Researcher: The target is holo-[acyl-carrier-protein] synthase from Vibrio cholerae, and the binder is an antibody Fv. Residues are numbered sequentially along each chain.
Target sequence: MIVGLGTDIAEIERVEKALARSGENFARRILTDSELEQFHASKQQGRFLAKRFAAKEAASKALGTGIAQGVTFHDFTISHDKLGKPLLILSGQAAELASQLQVENIHLSISDERHYAMATVILERR
Starting heavy-chain and light-chain sequences: VH: EVQLLESGGGLVQPGGSLRLSCAASGFTFSDYSMSWVRQAPGKGLEWVSAITSYGGRTYYADSVKGRFTISRDNSKNTLYLQMNSLRAEDTAVYYCAKDLHTAMTFGFWGQGTLVTVSS VL: DIQMTQSPSSLSASVGDRVTITCRASQSLLRNLNWYQQKPGKAPKLLIYAIDLLQSGVPSRFSGSGSGTDFTLTISSLQPEDFATYYCQQGYSRPGTFGQGTKVEIK

Computed backbone of the complex, before any changes:
């Protein structure tokens, strides 16, 4: 049973410009510690950050709040399984809301093109 | 390099009080939730208490509720645990732990400080 | 509280052995299951988080698997430095509870 759906599109150039202007402080507002480690190792930091930004916005929309009401970018961590499939890990207020919705599965898909990154999140319970 | 340094442990009689401190460095302390985790001699790990990044919410294990108070001073990068009405079963090594911003994942731990409660 | 049950409580193994440790939760955890290693007199060390993600600096012989309520830590080829106690821990809901531990000893 689907209990939440969210999607978001991020323009990579806008993220690159924000990184150029604010540097690592911008990335730290969006990324968790484990993600920041990966960000520093990435060959395409702007694209990396745009994908994370889109994924976390999509997840927060799926919860029904957006990045608001105690839900922050740091409540979400994106990692990958052995096959490279993106995984969404919840903490803090986002995890509390998912528990209230009785979420048992989270589906995350991330796509990018030359200029954009897009993410879709589905929250599922039994 | 993340460092967590606990202090304030020692020997105390039942009913007594101690205050533990944990000095933090190598990260932006105010951004992270912090926890105390304890381990009685020869036993497993038990989560004791947690405090959110700005100190707005505190959480306690049932075994310590009403007796222990967690607090933090973000300007000093220091976590505290005030332990009152101590009991023999509170005897343990107390660890300070930093959450990795993922689901109560204790990525970094201090060396621990021993609290012994005995007559 | 979410109960975490490890199996076995202890095991004896030789260097080079494949070792598996299981952890069962009293309810589904999503991906919020972690593994720690602790050597005598030392603080615990995070090995694996989110079921199967290795913490920085952890050797690739360690792996995690599982879903829902059933999880496994595997050491593919046991090394002398791997003799320790291992704990699973859930990070899904407070209090973040630990399993009782599994001691891995030299045979």
């Amino acid at each position: 049973m689907i209990v939440g759906l969210g999607t978001d599109i991020a323009e990579i150039e806008r993220v690159e410009k924000a990184l150029a202007r604010s540097g690592e402080n911008f990335a730290r507002r969006i990324l968790t510690d484990s993600e920041l480690e990966q960000f520093h190792a990435s060959k395409q930091q702007g694209r990396f950050l745009a994908k994370r930004f889109a994924a976390k916005e999509a997840a927060s929309k799926a919860l029904g709040t957006g990045i608001a009401q105690g839900v922050t970018f740091h409540d979400f961590t994106i990692s990958h399984d052995k096959l490279g499939k993106p995984l969404l890990i919840l903490s803090g207020q986002a995890a509390e809301l998912a528990s209230q919705l009785q979420v048992e599965n989270i589906h995350l898909s991330i796509s990018d093109e030359r200029h954009y990154a897009m993410a879709t999140v589905i929250l599922e319970r039994r | 390099e993340v460092q967590l340094l606990e202090s304030g442990g020692g020997l105390v009689q039942p009913g007594g009080s101690l205050r533990l401190s944990c000095a933090a460095s190598g990260f932006t302390f105010s951004d992270y939730s912090m926890s105390w985790v304890r381990q009685a001699p020869g036993k497993g790990l038990e989560w004791v208490s947690a405090i959110t990044s700005y100190g707005g919410r505190t959480y306690y294990a049932d075994s310590v509720k009403g007796r222990f108070t967690i607090s933090r001073d973000n300007s000093k990068n220091t976590l505290y645990l005030q332990m009152n009405s101590l009991r023999a079963e509170d005897t343990a090594v107390y660890y300070c732990a930093k959450d990795l911003h993922t689901a109560m994942t204790f990525g970094f731990w201090g060396q621990g400080t021993l609290v012994t409660v005995s007559s | 509280d979410i109960q975490m049950t490890q199996s076995p409580s202890s095991l004896s193994a030789s260097v080079g052995d494949r070792v598996t440790i299981t952890c069962r939760a009293s309810q589904s955890l999503l991906r919020n299951l972690n593994w720690y290693q602790q050597k005598p007199g030392k603080a615990p060390k995070l090995l694996i988080y989110a079921i199967d993600l290795l913490q920085s600096g952890v050797p690739s012989r360690f792996s995690g698997s599982g879903s829902g309520t059933d999880f496994t830590l595997t050491i593919s080829s046991l090394q002398p430095e791997d003799f320790a106690t291992y704990y699973c821990q859930q990070g899904y809901s407070r209090p973040g509870t630990f399993g009782q531990g599994t001691k891995v000893e030299i045979k």
Where does the starting design sit?

Modeller: Its heavy-chain faces target helix residues Asp33 and His74. Tyr32 hydrogen-bonds to and packs on Asp33, Lys98 forms a salt bridge with Asp33, His101 packs on Thr32 and His74, and Thr102 packs on Ile89. The light-chain covers a greasier strand region: Leu30 packs on Val103, Glu104 and Ile106, Arg31 on Leu87, and Ala50 on Ile89, while the Asn32 side chain hydrogen-bonds to the backbone of Leu90.

Researcher: How firm are the verdicts?

Modeller: They are computed, not measured: a structure prediction model scores each interface, and no assay is involved. The structures are predictions too, and whether any design really binds is unknown.

Researcher: The first step pairs heavy-chain Tyr32→Ile, at the Asp33 contact, with light-chain Arg31→Tyr, at Leu87. What happens?

Modeller: The pair is a much poorer predicted binder, so the starting design remains the running best. The new side chains aren't placed reliably enough to read their contacts. Isoleucine can't hydrogen-bond to Asp33 through its side chain, which may be part of the loss, but the two effects can't be separated.

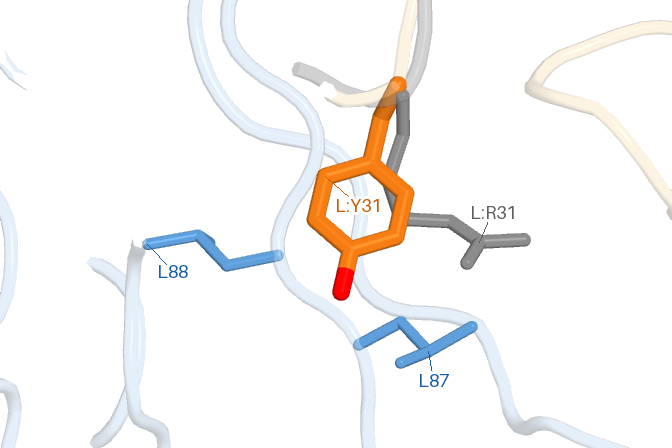
Light-chain Arg31→Tyr near target Leu87 and Leu88, with the variant laid onto the earlier pose; old side chain gray, new one orange, target residues blue. Throughout, dashed lines are the polar contacts of just the one model drawn; the description keeps to bonds found in a majority of the models.

Researcher: Next, heavy-chain Tyr32→Phe keeps the ring but drops the hydroxyl. With it come light-chain Leu30→Met, in the Val103, Glu104 and Ile106 contact, and light-chain Tyr49→Met, a framework position that only grazes Ser34.

Modeller: This step is predicted to destabilize the complex, and the running best stands. The model leaves the new contacts unresolved. Losing the polar group that faces Asp33 is a plausible cost, though any of the three substitutions could contribute.

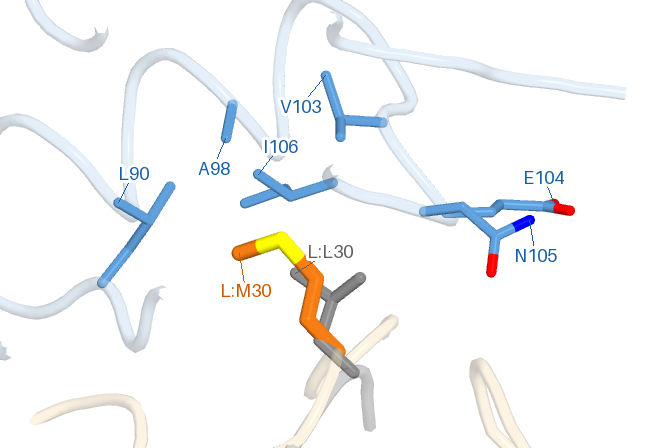
Light-chain Leu30→Met, with target Leu90, Ala98, Val103, Glu104, Asn105 and Ile106.

Researcher: Now two polar swaps: heavy-chain Thr102→Asn, where threonine packs on Ile89, and light-chain Asn32→Ser, where asparagine hydrogen-bonds to the backbone of Leu90.

Modeller: A predicted loss, so nothing is carried forward. No new contacts can be read with confidence. Serine is shorter than asparagine and may not reach the Leu90 backbone as well, but the pairing hides which substitution matters.

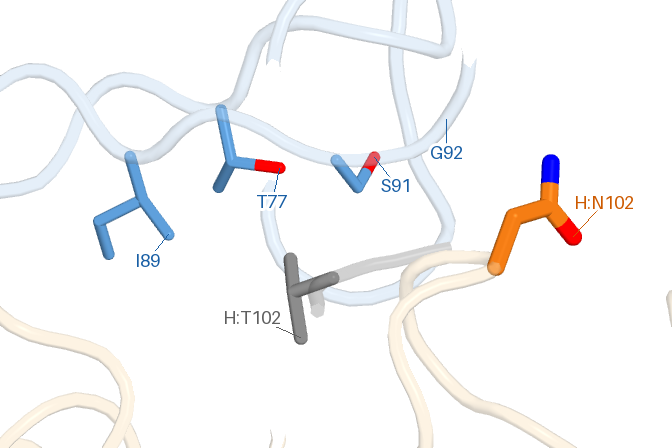
Heavy-chain Thr102→Asn, laid onto the earlier pose, beside target Thr77, Ile89, Ser91 and Gly92.

Researcher: Light-chain Ser56→Gly is a single substitution. The serine makes only slight contact with Glu37.

Modeller: The prediction is essentially unchanged, and the running best is kept. Glycine has no lasting contact with the target. Since the serine contributes little there, removing its side chain probably costs little.

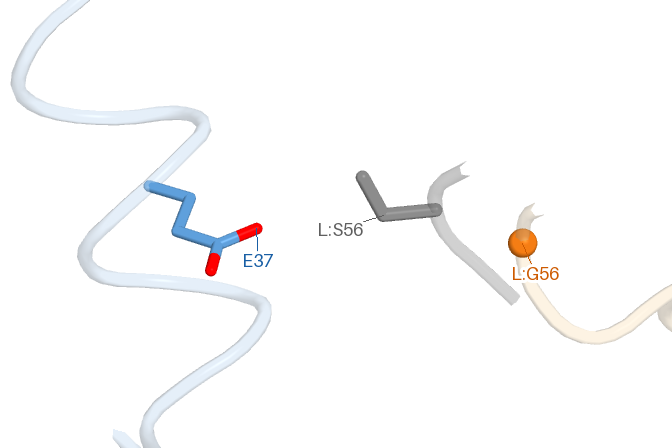
Light-chain Ser56→Gly, near target Glu37.

Researcher: And heavy-chain Thr102→Gly alone, taking away the side chain that packs on Ile89?

Modeller: Again there is no real predicted change, and the running best stays. Glycine lies only lightly against Ser91 and Gly92, and the whole pose shifts. Heavy-chain Asp31 gains a salt bridge with Arg28, while His101 loses its packing on His74. That exchange may explain the level result.

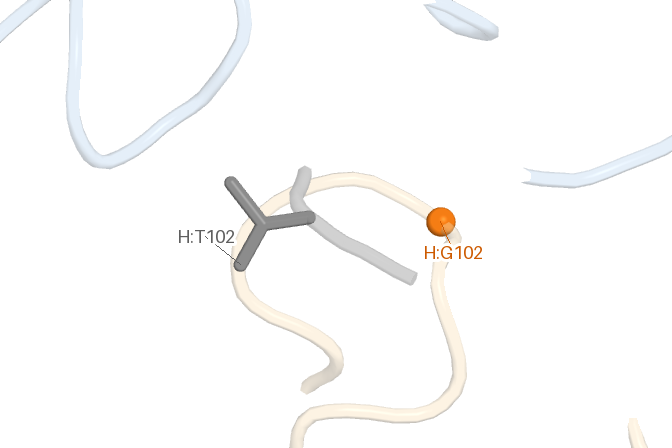
Heavy-chain Thr102→Gly, with the old binder laid onto the new pose; no target residue is close enough to be drawn.

Researcher: Heavy-chain Ala103→Arg puts a long, charged side chain where a small one lightly meets Leu90 and Ser91.

Modeller: Taken alone, this substitution brings a large predicted loss. The running best is unchanged. The arginine has no dependable modelled position, but its bulk is a likely problem where alanine already sits close to the target.

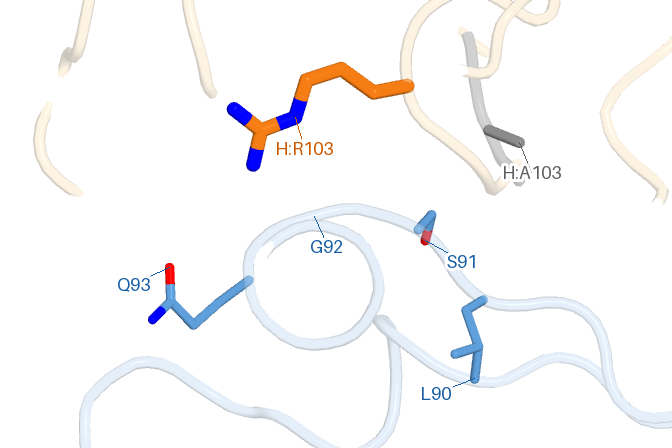
Heavy-chain Ala103→Arg, laid onto the earlier pose, with target Leu90, Ser91, Gly92 and Gln93.

Researcher: Three light-chain substitutions come together: Leu30→Phe, in the Val103, Glu104 and Ile106 contact; Leu53→Asn, which replaces a leucine brushing Ser79, His80 and Ile89; and Ser56→Asp, near Glu37.

Modeller: The set is a far poorer predicted binder and is dropped. Its contacts are too uncertain to describe. An aspartate near Glu37 brings like charges together, one possible penalty among three changes that can't be untangled.

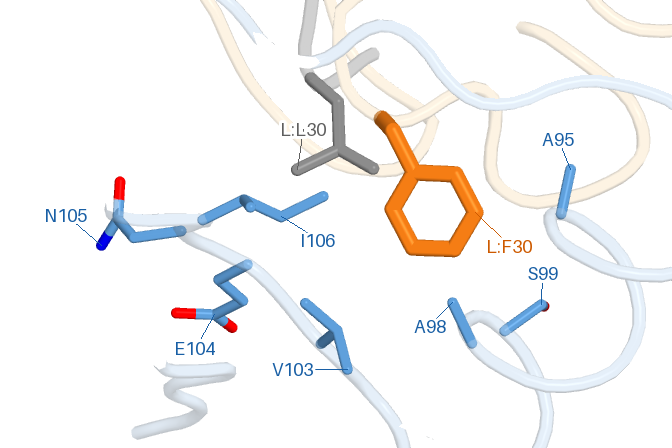
Light-chain Leu30→Phe, with target Ala95, Ala98, Ser99, Val103, Glu104, Asn105 and Ile106.

Researcher: What about larger hydrophobic groups, light-chain Ala50→Leu and Leu53→Phe? Ala50 packs on Ile89, and Leu53 lightly touches Ser79, His80 and Ile89.

Modeller: Together they are predicted to destabilize the complex, so the running best holds. Neither new side chain is placed clearly. Both are bigger than what they replace, and crowding is a reasonable suspicion, but the model doesn't show it directly.

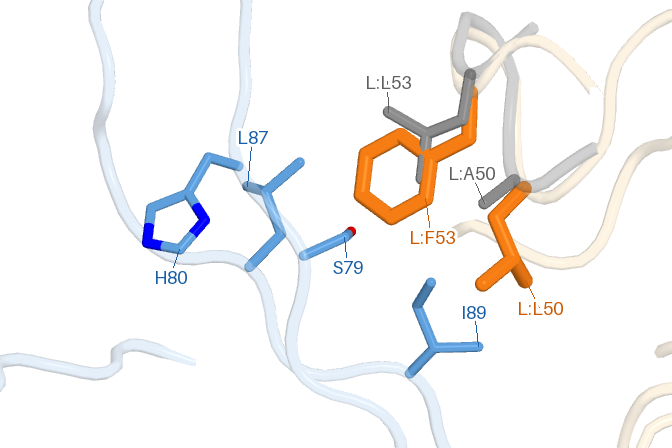
Light-chain Leu53→Phe and Ala50→Leu, laid onto the earlier pose, with target Ser79, His80, Leu87 and Ile89.

Researcher: Light-chain Arg31→Ser, at the Leu87 contact, now joins Leu53→Asn, at the light contact with Ser79, His80 and Ile89.

Modeller: Another large predicted loss; neither substitution is retained. The new contacts remain unclear. Serine offers much less surface than arginine for packing on Leu87, which may matter, though Asn53 could be responsible as well.

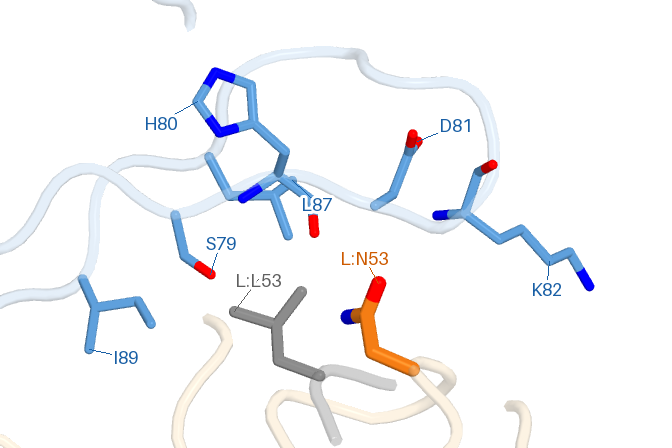
Light-chain Leu53→Asn, with target Ser79, His80, Asp81, Lys82, Leu87 and Ile89.

Researcher: Back to the heavy-chain, with Tyr32→His, at the hydrogen bond and packing on Asp33, plus Gly55→Glu, where glycine has no steady target contact.

Modeller: This pair is a far better predicted binder and becomes the running best. His32 still packs on Asp33, and Glu55 touches nothing steadily. The pose shifts: Asp31 forms a salt bridge with Arg28, and Tyr54 packs on Arg29 and His74. In exchange, Lys98 loses its salt bridge with Asp33, and His101 its packing on Thr32 and His74. The new opposite-charge pair may help, but neither substitution can be credited alone.

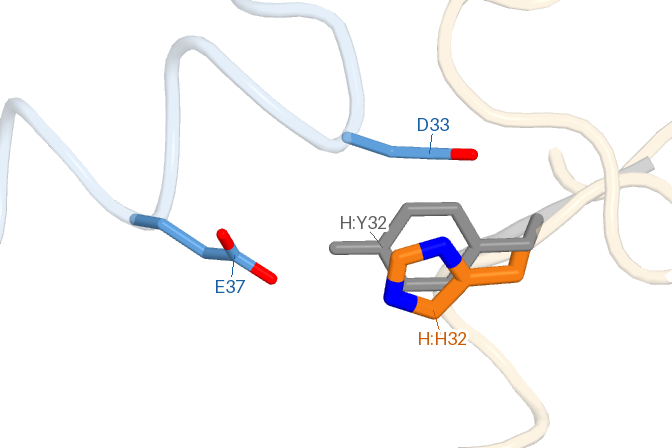
Heavy-chain Tyr32→His, with the old binder laid onto the new pose and target Asp33 and Glu37 shown.

Researcher: From that design, heavy-chain Asp99→His and Thr102→His are next. Asp99 slightly touches Asp33. In the shifted pose, the Thr102 side chain hydrogen-bonds to Ser91 and to the backbone of His74.

Modeller: A predicted loss, so the running best keeps Asp99 and Thr102. His99 has no steady contact, while His102 packs on Thr77, Ile89 and Ser91. The packing may not repay the two hydrogen bonds that disappear.

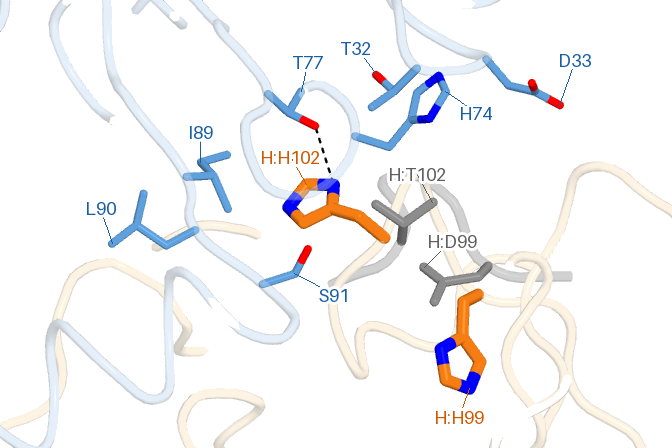
Heavy-chain Thr102→His and Asp99→His, with target Thr32, Asp33, His74, Thr77, Ile89, Leu90 and Ser91.

Researcher: Does heavy-chain Thr102→His do better alone, replacing those same hydrogen bonds to Ser91 and the His74 backbone?

Modeller: No, it too is a poorer predicted binder, and the running best stays put. His102 packs on His74, but the threonine's hydrogen bonds are gone and Tyr54 no longer packs on Arg29. Those losses plausibly outweigh the added ring contact.

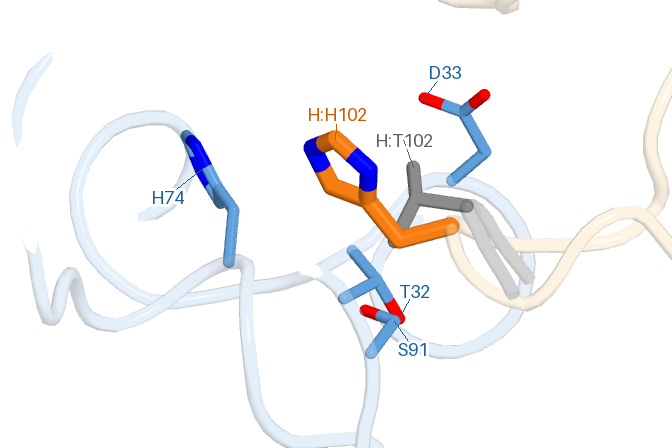
Heavy-chain Thr102→His, with target Thr32, Asp33, His74 and Ser91.

Researcher: Suppose heavy-chain Asp99→His and Thr102→His return with Met104→Pro. The contacts at 99 and 102 are as before, and Met104 has no steady one.

Modeller: The trio is predicted to stabilize the complex and becomes the running best. His102 packs on His74, His99 only grazes Asp33, and Pro104 makes no steady contact. The Leu100 backbone gains a hydrogen bond to Ser34, and His101 packs on Ile89. Because the two histidines without Pro104 are predicted to be poorer, the proline makes the difference in this setting, perhaps by stiffening the loop.

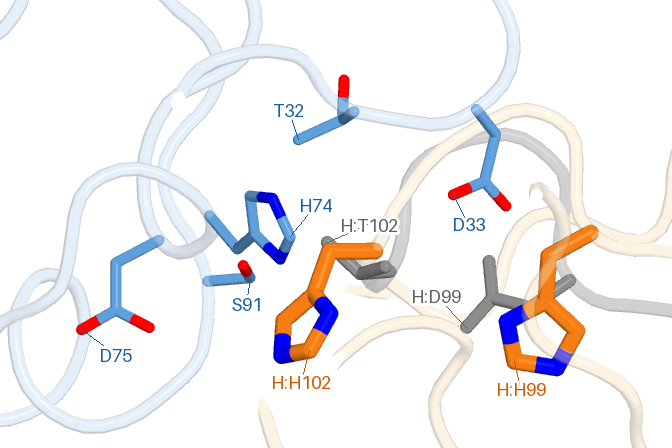
Heavy-chain Thr102→His and Asp99→His from the step that includes Met104→Pro, with target Thr32, Asp33, His74, Asp75 and Ser91.

Researcher: Now heavy-chain His32→Tyr and His102→Asn join light-chain Tyr92→Ala. His32 packs on Asp33 and Glu37 and hydrogen-bonds to Glu37; His102 packs on His74; Tyr92 packs on Ala95 and Ser99, and its side chain hydrogen-bonds to the Ala95 backbone.

Modeller: A large predicted loss leaves the running best as it was. Tyr32 keeps packing on Asp33 and its hydrogen bond to Glu37. Asn102 packs on Thr32 and hydrogen-bonds to His74, side chain and backbone. Ala92, however, scarcely meets Ala95. Light-chain Leu30 gains packing on Ile106, but Lys98 loses a salt bridge with Glu37 and Leu100 its backbone hydrogen bonds with Ser34. Alanine can't replace tyrosine's ring or hydroxyl, a likely part of the cost, though the substitutions aren't separated.

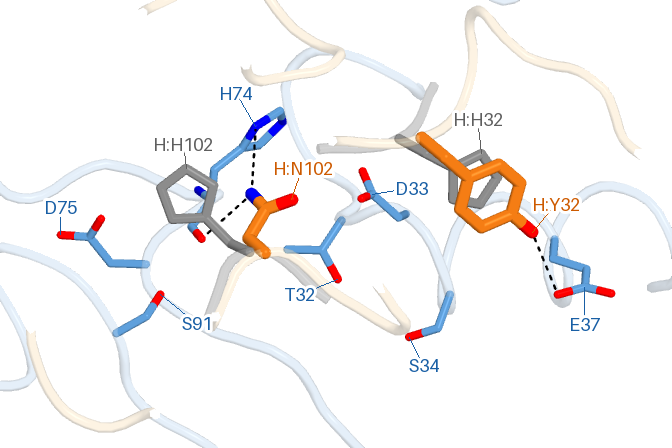
Heavy-chain His102→Asn and His32→Tyr, with target Thr32, Asp33, Ser34, Glu37, His74, Asp75 and Ser91.

Researcher: Light-chain Pro95→Ser is a lone substitution at a residue without steady target contact. Does it matter?

Modeller: Yes, it gives a predicted gain and is the new running best. Ser95 doesn't hold a steady contact either, but neighbouring Arg94 now packs on Gly92 and forms a salt bridge with Glu96. That added charge pairing is a plausible source of the improvement.

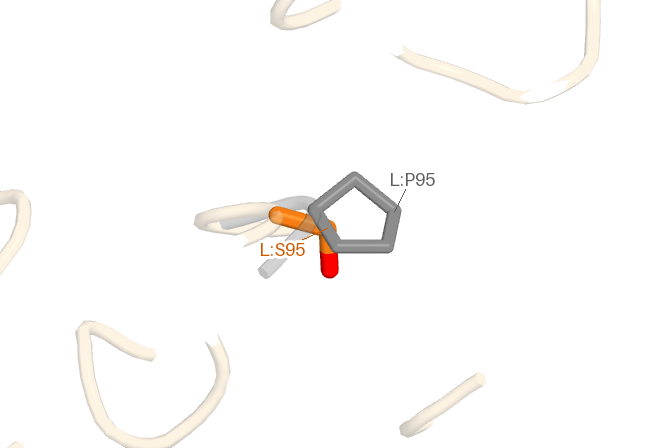
Light-chain Pro95→Ser; no target residue is close enough to be drawn.

Researcher: Three heavy-chain substitutions follow: Ser33→Gly, Tyr54→Leu and Leu100→Phe. The Ser33 backbone hydrogen-bonds to Asp33, Tyr54 packs on Arg29 and His74, and the Leu100 backbone hydrogen-bonds with Ser34.

Modeller: The trio is a far poorer predicted binder, so the running best is retained. The pose shifts; Gly33 and Phe100 have no steady contact, and Leu54 just grazes Thr72. Lys98 regains a salt bridge with Asp33 and His101 packs on Thr32 and His74, but Asp31 loses Leu36, and His32 loses both Asp33 and Glu37. Leucine lacks tyrosine's aromatic ring and hydroxyl, which may contribute, but the set assigns no individual blame.

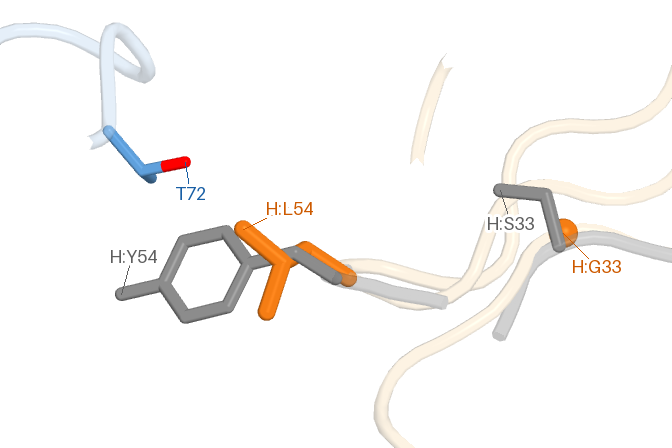
Heavy-chain Tyr54→Leu and Ser33→Gly, with the old binder laid onto the new pose and target Thr72 shown.

Researcher: Which design finishes ahead?

Modeller: The one with light-chain Ser95. Against the start it also carries heavy-chain His32, Glu55, His99, His102 and Pro104, and it is a far better predicted binder.
Final heavy-chain and light-chain sequences: VH: EVQLLESGGGLVQPGGSLRLSCAASGFTFSDHSMSWVRQAPGKGLEWVSAITSYEGRTYYADSVKGRFTISRDNSKNTLYLQMNSLRAEDTAVYYCAKHLHHAPTFGFWGQGTLVTVSS VL: DIQMTQSPSSLSASVGDRVTITCRASQSLLRNLNWYQQKPGKAPKLLIYAIDLLQSGVPSRFSGSGSGTDFTLTISSLQPEDFATYYCQQGYSRSGTFGQGTKVEIK

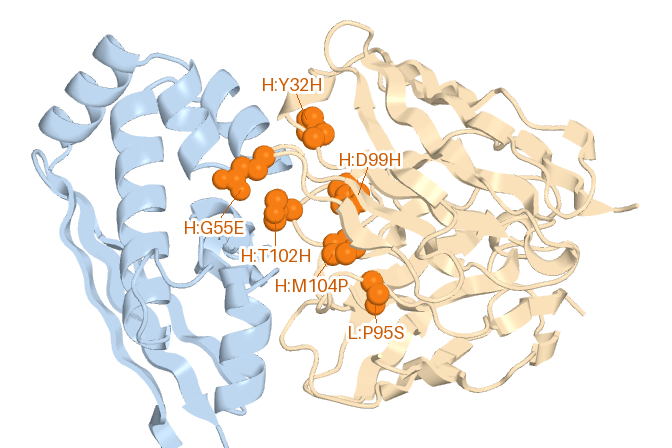
The whole final complex, with the target pale blue, the binder pale orange, and side chains that differ from the start as orange spheres.

Researcher: So what does this target want from a binder?

Modeller: On the heavy-chain side, the predictions favor charge and polarity matched to the target's helices. Asp31 pairs with Arg28, Lys98 with Glu37, and His32 meets Asp33 and Glu37. Tyr54 supplies an aromatic surface for Arg29 and His74, while the backbones of Ser33 and Leu100 hydrogen-bond to Asp33 and Ser34. Position 103 favors a small residue: arginine there is a large predicted loss by itself. His102 depends on its setting, being unfavorable alone or with His99 but part of a predicted gain once Pro104 is present.

Researcher: And the light-chain?

Modeller: Keep Leu30 against Leu90, Val103, Glu104 and Ile106, Arg31 over Leu87, and Leu53 against Asp81 and Leu87. Asn32 should stay available to the Leu90 backbone, and Tyr92 to Ala95 and Ser99. Every replacement tried at these five positions falls in a losing group, so the caution is consistent but not proven residue by residue. Arg94 suits Glu96, and Ser95 appears to favor that pairing. Ser56→Gly is tolerated, whereas an acid there, near Glu37, is a doubtful choice. Above all, the predictions favor preserving the contacts that work and checking loop changes in combination, since residues that never touch the target can still alter the pose.